The target is a C_GCAxxG_C_C family protein from *Dictyoglomus thermophilum*, and the binder is a 78-residue minibinder.

Target sequence, possibly one domain of the full protein: MKRKKAISYFNQGYNCAQSVFSAFSDEFGINKEIARSIASGFGAGFGRLQETCGVVTGAIMVIGCKYFKRNDCPCSKEIVYQKTRDFISRFKERNGTINCLELIGVDFNTEEGMQTAKKKNLFRDKCEKYVRDACEILEEIV

Starting binder sequence: SLADLERIVEATLRLVARNGEEQVEREHLDDLRRFAAAQDWRRAARPARAALVALVRNTGDEDAYAVLDELDDKFFPP

Backbone model:
């Protein structure tokens, strides 16, 4: 169960992108430590910029690994893009946005926002939900 | 610091004992104990975090909340 693995990794302190990608990486013959290294900079919406959510970028890595074929015709590129658009459409349907700041609801690069996020458990509660959502969508389209 | 991490890991072990081992997944508890026994506080940090999350979720122990918050503040910021 990929979603249980991803949530376990998230609870161990890996970021959202690491958690999603490394939960699927063994299916593609990718060592978990390598997967975590590749995904590491995508957490917190690109290293705390709170841009694109790490579960989204992690899911896109999974899609690439599943559908890109090095010896394929150019059609694998279009398939990868189609699946990426499908994932993003479904994620937005559930959550309204793919942006970390909007998903979390606070700017955690401020003292006030970070304090609010801690008080309301926003990282543990909301981000775990987004990890689960990303994995559920991936199970439908990959 | 390493001293902070040692203190946090030891506090986590006490909280597991207080709340019951069954509150924590076996894999994480086994890793936590193995690395703590080896005094490998850095490797113990992640299974400790998973244990604390489980304790908070399953029991609501306020001391587990406080230790988890400190661990995240110092070692696993967002």
């Amino acid at each position: 169960m990929k979603r249980k693995k991803a949530i376990s990794y998230f609870n161990q302190g890996y970021n959202c992108a690491q958690s999603v990608f490394s939960a699927f990486s063994d299916e593609f013959g990718i060592n978990k430590e390598i997967a975590r290294s590749i995904a590491s900079g995508f957490g917190a919406g690109f290293g705390r910029l709170q841009e694109t959510c790490g579960v989204v970028t992690g899911a896109i890595m999974v899609i690439g690994c599943k559908y890109f074929k090095r010896n394929d015709c150019p059609c694998s590129k279009e398939i990868v893009y189609q699946k990426t658009r499908d994932f993003i459409s479904r994620f937005k349907e559930r959550n309204g946005t793919i942006n970390c700041l909007e998903l979390i609801g606070v700017d955690f690069n401020t003292e006030e926002g970070m304090q609010t996020a801690k008080k309301k458990n926003l990282f543990r509660d909301k981000c775990e939900k987004y990890v689960r959502d990303a994995c559920e969508i991936l199970e439908e389209i990959v | 610091s390493l001293a902070d991490l040692e203190r946090i890991v030891e506090a986590t072990l006490r909280l597991v004992a207080r709340n019951g081992e069954e509150q924590v997944e076996r894999e994480h508890l086994d890793d936590l104990r193995r690395f703590a026994a080896a005094q490998d506080w850095r490797r113990a940090a992640r299974p400790a975090r998973a244990a604390l999350v489980a304790l908070v979720r399953n029991t609501g122990d306020e001391d587990a909340y406080a230790v988890l918050d400190e661990l995240d503040d110092k070692f696993f910021p967002p």

The effect of each sequence change was read from a structure prediction model's own scoring of the interface, so structures and outcomes alike are computed, not measured.

Step 1 put R57K/P78W on the starting design. As for R57K/P78W, the binder ended up predicted to bind about as well as before. Position 57, on the binder's helix 3, kept its salt bridge with target E128, since lysine carries the same positive charge as arginine. P78 sits in the binder's C-terminal tail, where its backbone hydrogen-bonded to target R48 and its ring touched M114 and F123. W78 kept the backbone bond and covered more of the target: F10, F108, F123 and C127. The larger aromatic surface probably suited this greasy patch, but brought no predicted gain. The starting design stayed the baseline.

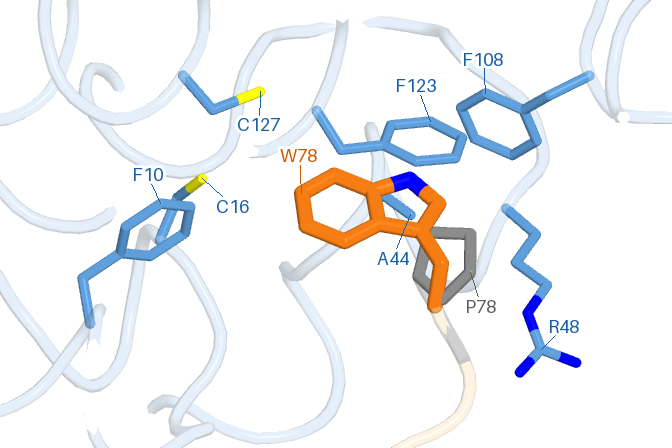
Close-up of P78W, with the old side chain gray, the new one orange and target residues F10, C16, A44, R48, F108, F123 and C127 blue. The close-ups each come from a single predicted structure, whose polar contacts are dashed; the discussion ignores those that don't recur across predictions.

Step 2 tried R46F/D69T on the same baseline. So here's the deal with the R46F/D69T variant: it was predicted to bind the target worse. R46, on helix 3, had used its side chain to hydrogen-bond to the backbone of target Q12 and G13 while lying against Q12 and Y14. F46 kept the packing but had no polar group to make those bonds. On helix 4, D69 had formed a salt bridge with target R124, and the uncharged T69 made no steady contact. Either loss could account for the drop, and the step doesn't separate them. Neither edit was kept.

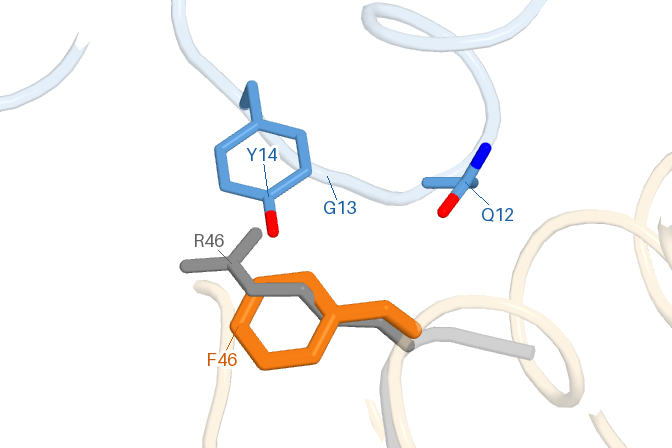
Close-up of R46F beside target residues Q12, G13 and Y14.

Step 3 made three edits to the starting design, R34N/V53I/P78V. The R34N/V53I/P78V variant, set against the running best, was predicted to be a stronger binder of the target. Position 34, on helix 2, had no steady target contact before or after. On helix 3, V53 had rested on target N11, while the longer I53 leaned on R124 instead. V78 kept the backbone hydrogen bond to R48 and packed on F108 and F123, a fitting place for a small hydrophobic side chain. The gain belongs to the three edits jointly. All three were carried forward as the new baseline.

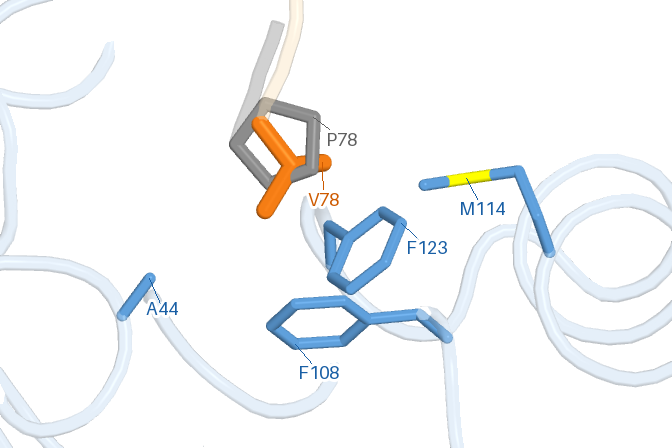
Close-up of P78V with target residues A44, F108, M114 and F123.

Step 4 added S1G/R46H/A54E. Carrying S1G/R46H/A54E, the complex with the target was predicted to be more stable than the running best. Positions 1, at the N-terminus, and 54, on helix 3, touched nothing on the target with either residue. H46 still packed on Q12 and Y14 and hydrogen-bonded to the backbone of Q12, though it gave up the bond to G13. Elsewhere R49 gained packing on Q12, while H28 lost its packing there and I53 came away from R124. The contacts on balance don't explain the improvement. These edits joined the baseline, in which I53 again packed on N11 and R57 paired with both D125 and E128.

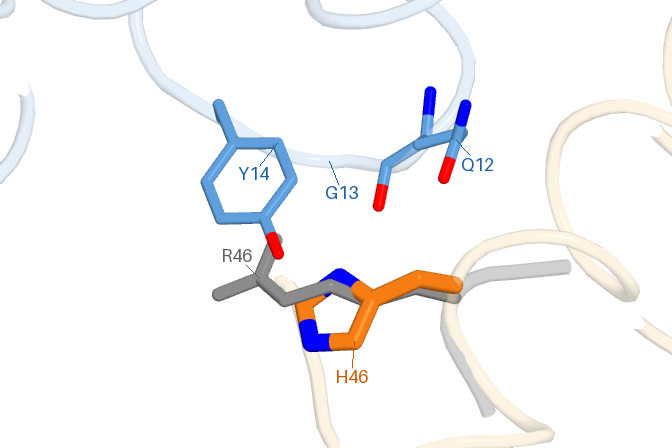
Close-up of R46H near target residues Q12, G13 and Y14.

Step 5 tested H46Q/V78I. As for H46Q/V78I, the binder ended up with worse predicted binding. Q46 still lay against Q12, but its hydrogen bond to the Q12 backbone and its contact with Y14 were gone. I78 kept the backbone bond to R48 and its packing on F108 and F123, and added M114. The neighboring R49 also lost its packing on Q12 and G13. The weaker hold at position 46 is the likelier reason, since the tail lost nothing, but the edits weren't tested apart. The baseline kept H46 and V78.

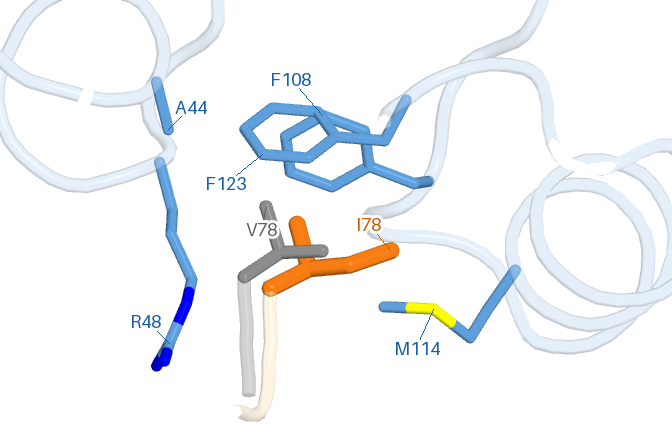
Close-up of V78I and target residues A44, R48, F108, M114 and F123.

Step 6 brought R49E/I53V/L68Y. So here's the deal with the R49E/I53V/L68Y variant: it was predicted to bind the target far worse. The model no longer placed the binder with confidence, so no new contacts can be read. In the baseline, R49 hydrogen-bonded through its side chain to the backbone of target F10 and N11 and packed on N11, Q12 and G13, even with the like-charged R124 nearby. I53 packed on N11, and L68, on helix 4, packed on R124. Reversing the charge at 49 may have cost those hydrogen bonds, but the three edits can't be separated here. None was kept.

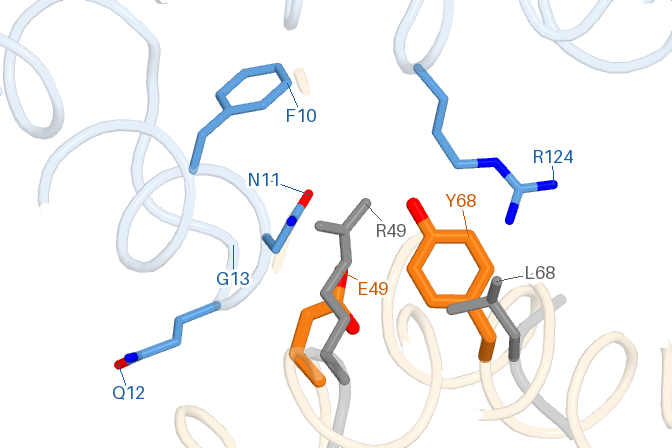
Close-up of R49E and L68Y with target residues F10, N11, Q12, G13 and R124.

Step 7 combined A50E/R57G/F76L. The A50E/R57G/F76L variant, set against the running best, was predicted to be a much weaker binder of the target. Again there was no dependable pose to inspect. A50 had sat close against N11, with a hydrogen bond between the two backbones, and glutamate is both larger and charged. R57G removed the side chain that paired with D125 and E128, and F76L swapped out the tail's aromatic ring, which had packed on G13. Any of these could have hurt, and the blame stays shared. The baseline didn't change.

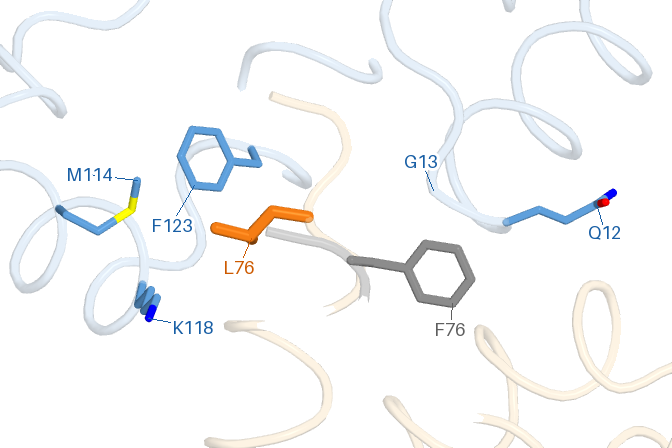
Close-up of F76L with target residues Q12, G13, M114, K118 and F123.

Step 8 was E22G/I53V. Carrying E22G/I53V, the complex with the target was predicted to be about as stable as the running best. E22, in a loop, had no steady target contact, and neither did G22. V53 only grazed N11, where I53 had packed on it. Valine is slightly smaller but just as greasy, which probably explains why little changed. The baseline kept E22 and I53.

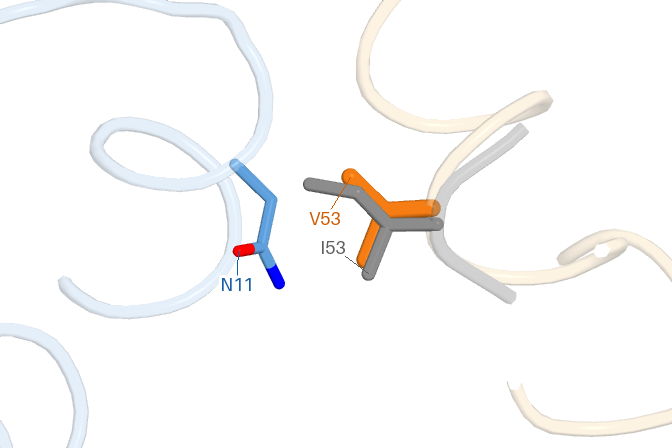
Close-up of I53V at target residue N11.

Step 9 tried A50N/I53S/P77D. As for A50N/I53S/P77D, the binder ended up with far worse predicted binding, and without a trustworthy pose. N50 put a bigger, polar side chain where A50 had met N11. S53 replaced a greasy contact on the same target residue with a small polar one. P77, in the tail, had made only marginal contact with R48. The crowding at 50 is a plausible cause, though not an isolated one. All three edits were dropped.

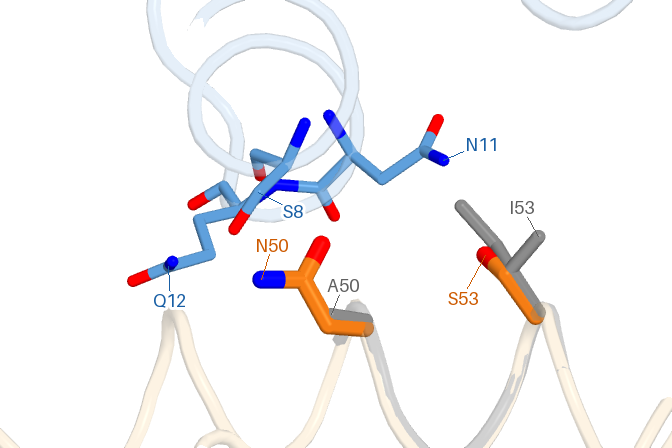
Close-up of A50N and I53S, the variant laid onto the earlier design's pose, with target residues S8, N11 and Q12.

Step 10 paired another change at 50 with two trims, A50V/R57A/L68A. So here's the deal with the A50V/R57A/L68A variant: it was predicted to bind the target far worse, and the binder's placement was again unreliable. V50 is greasy like alanine but bulkier, A57 can't pair with D125 and E128, and A68 offers much less surface to R124 than leucine did. The result fits a need for a small residue at 50 and a positive charge at 57, without proving either. The baseline stood.

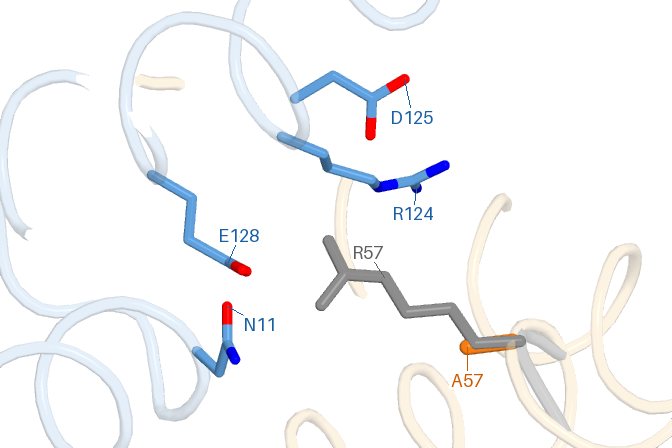
Close-up of R57A, the variant laid onto the earlier design's pose, with target residues N11, R124, D125 and E128.

Step 11 changed two helix 4 acids, D69Q/D72Y. The D69Q/D72Y variant, set against the running best, was predicted to be a far weaker binder of the target. Both aspartates had formed salt bridges with R124. Glutamine and tyrosine are uncharged, so neither can replace that pairing, which is the likely reason for the loss. No confident pose remained to show what they did instead. Both aspartates stayed.

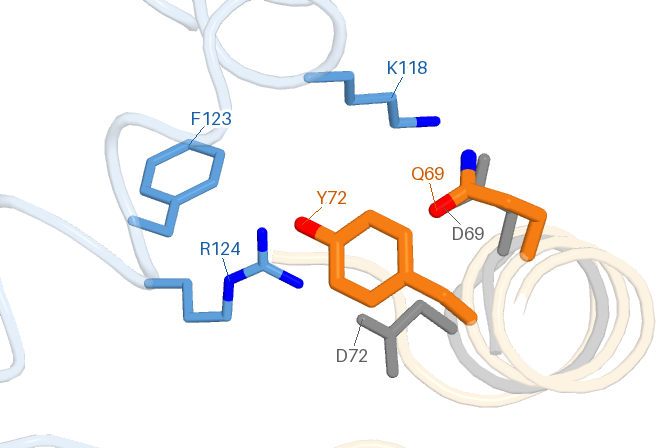
Close-up of D72Y and D69Q with target residues K118, F123 and R124.

Step 12 tested H46D/R57Y/Y65S. Carrying H46D/R57Y/Y65S, the complex with the target was predicted to be far less stable than the running best, with no clear pose. H46 had bonded to the Q12 backbone and packed on Q12 and Y14, and D46 brought a negative charge there. Y57 lost the positive charge that had faced D125 and E128. Y65, on helix 4, had only brushed N121 and R124. The lost charge pairing at 57 is a reasonable suspect, but not a proven one. None of the edits was adopted.

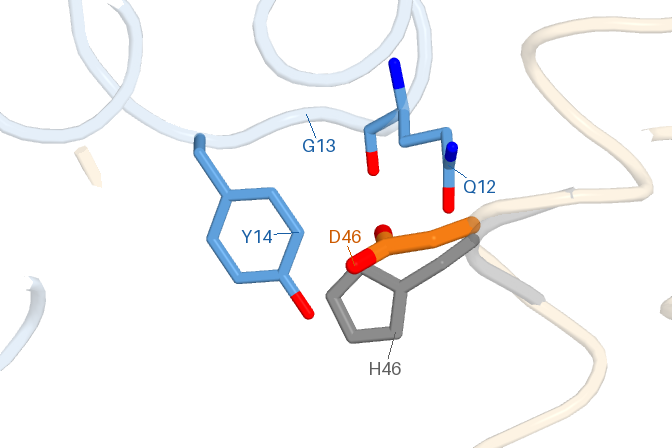
Close-up of H46D, the variant laid onto the earlier design's pose, with target residues Q12, G13 and Y14.

Step 13 was R49F/D72S. As for R49F/D72S, the binder ended up predicted to bind far worse. This time the contacts could be read. F49 still packed on Q12 and G13, but the hydrogen bonds to the backbone of F10 and N11 were gone, as phenylalanine has no polar group to make them. S72 had no steady contact, and the unedited D69 lost its salt bridge with R124 too. I53 shifted onto R124 as L68 left it. Removing the like charge near R124 evidently didn't compensate. The baseline was unchanged.

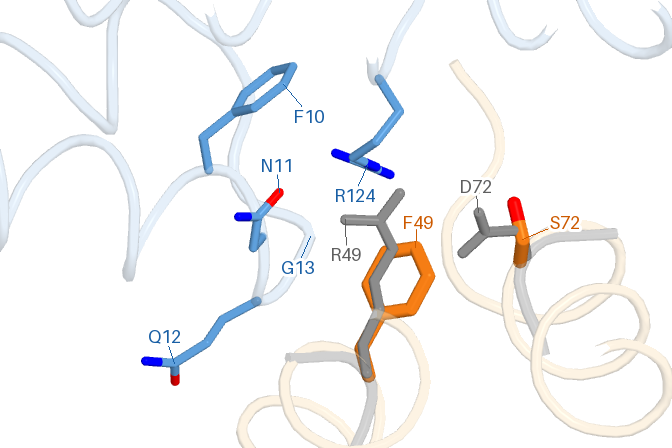
Close-up of R49F and D72S with target residues F10, N11, Q12, G13 and R124.

Step 14 tried P47Y/P77E. So here's the deal with the P47Y/P77E variant: it was predicted to bind the target about the same. On helix 3, P47 had barely met Q12, while Y47 packed on it properly. In the tail, E77 formed a salt bridge with target K118, as opposite charges allow. Since K118 was already paired with the binder's D73, the extra bridge may have been largely redundant. Neither edit was carried forward.

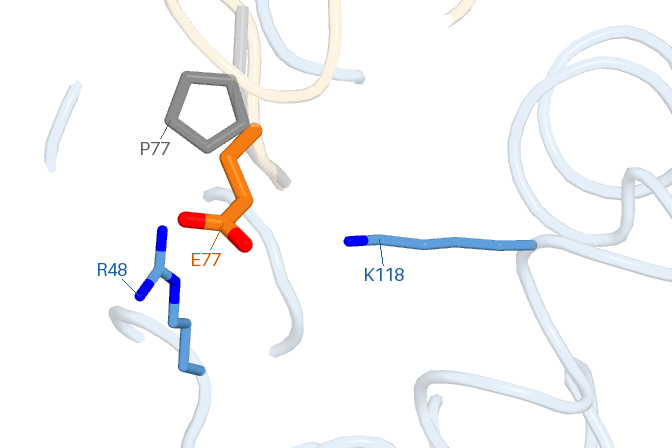
Close-up of P77E with target residues R48 and K118.

Step 15 returned to position 49 with P47A/R49Y. The P47A/R49Y variant, set against the running best, was predicted to be a far weaker binder of the target. Y49 packed on N11, Q12 and G13 much as arginine had, and gained a hydrogen bond to R124, but the bonds to the backbone of F10 and N11 were lost. D69 also lost its salt bridge with R124, and H46 its packing on Q12. A47 made no steady contact, a small change from P47. The lost backbone bonds are the likeliest reason. The baseline kept P47 and R49.

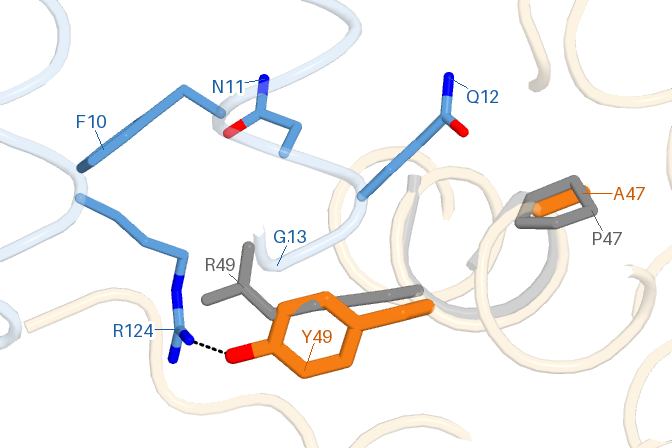
Close-up of R49Y and P47A with target residues F10, N11, Q12, G13 and R124.

Step 16 put R43E/Y65L on the baseline. Carrying R43E/Y65L, the complex with the target was predicted to be more stable than the running best. Position 43, on helix 3, had no steady target contact with either residue. L65 touched R124 only lightly, where Y65 had brushed both N121 and R124. The contacts don't explain the gain. Both edits were kept.

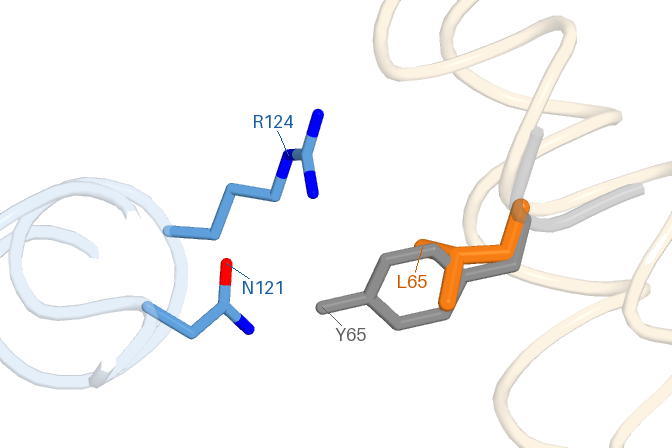
Close-up of Y65L with target residues N121 and R124.

That made the step 16 design the best overall, predicted to be far better than the start. It carries S1G, R34N, R43E, R46H, V53I, A54E, Y65L and P78V.

Final binder sequence: GLADLERIVEATLRLVARNGEEQVEREHLDDLRNFAAAQDWREAAHPARAALIELVRNTGDEDALAVLDELDDKFFPV

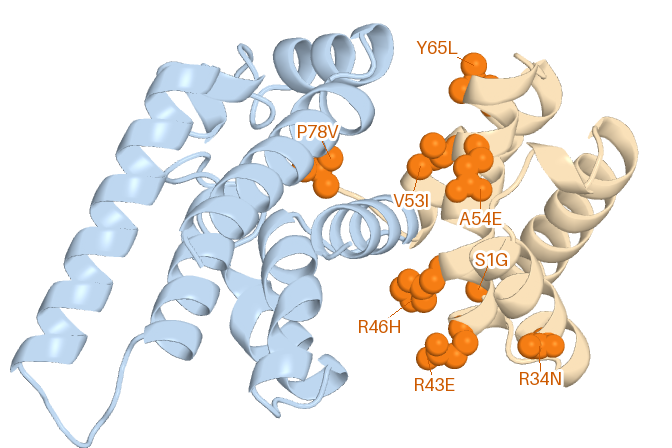
The whole final complex, target pale blue and binder pale orange, with side chains that differ from the start as orange spheres.

For the next binder, the predictions favor building around helix 3. Keep arginine at 49, where its side chain can hydrogen-bond to the backbone of target F10 and N11: glutamate, phenylalanine and tyrosine each came with a large predicted loss, always alongside another edit. Keep alanine at 50, against N11, since glutamate, asparagine and valine all appeared in variants that fell far behind. Position 57 wants a positive charge facing D125 and E128. Lysine was tolerated, while glycine, alanine and tyrosine appeared only in poor variants. At 46, histidine is the favored choice, with a polar side chain that reaches the Q12 backbone; phenylalanine, glutamine and aspartate all came with losses. Position 53 suits isoleucine or valine over N11, and serine is a risk.

On helix 4, keep the aspartates at 69 and 72 for R124, and avoid uncharged replacements. D73, paired with K118, and H28, bonded to S8, were never varied, so keeping them is simply the cautious choice. Leucine at 68 is also worth keeping, though its replacements were never tested alone. In the tail, position 78 wants a hydrophobic side chain against F108 and F123. Valine is the favored choice, and greater bulk brought no predicted benefit. F76 is best left in place, though its one replacement came with other edits. Several changes away from the interface accompanied gains that the contacts can't account for, so they are worth keeping but not worth treating as rules.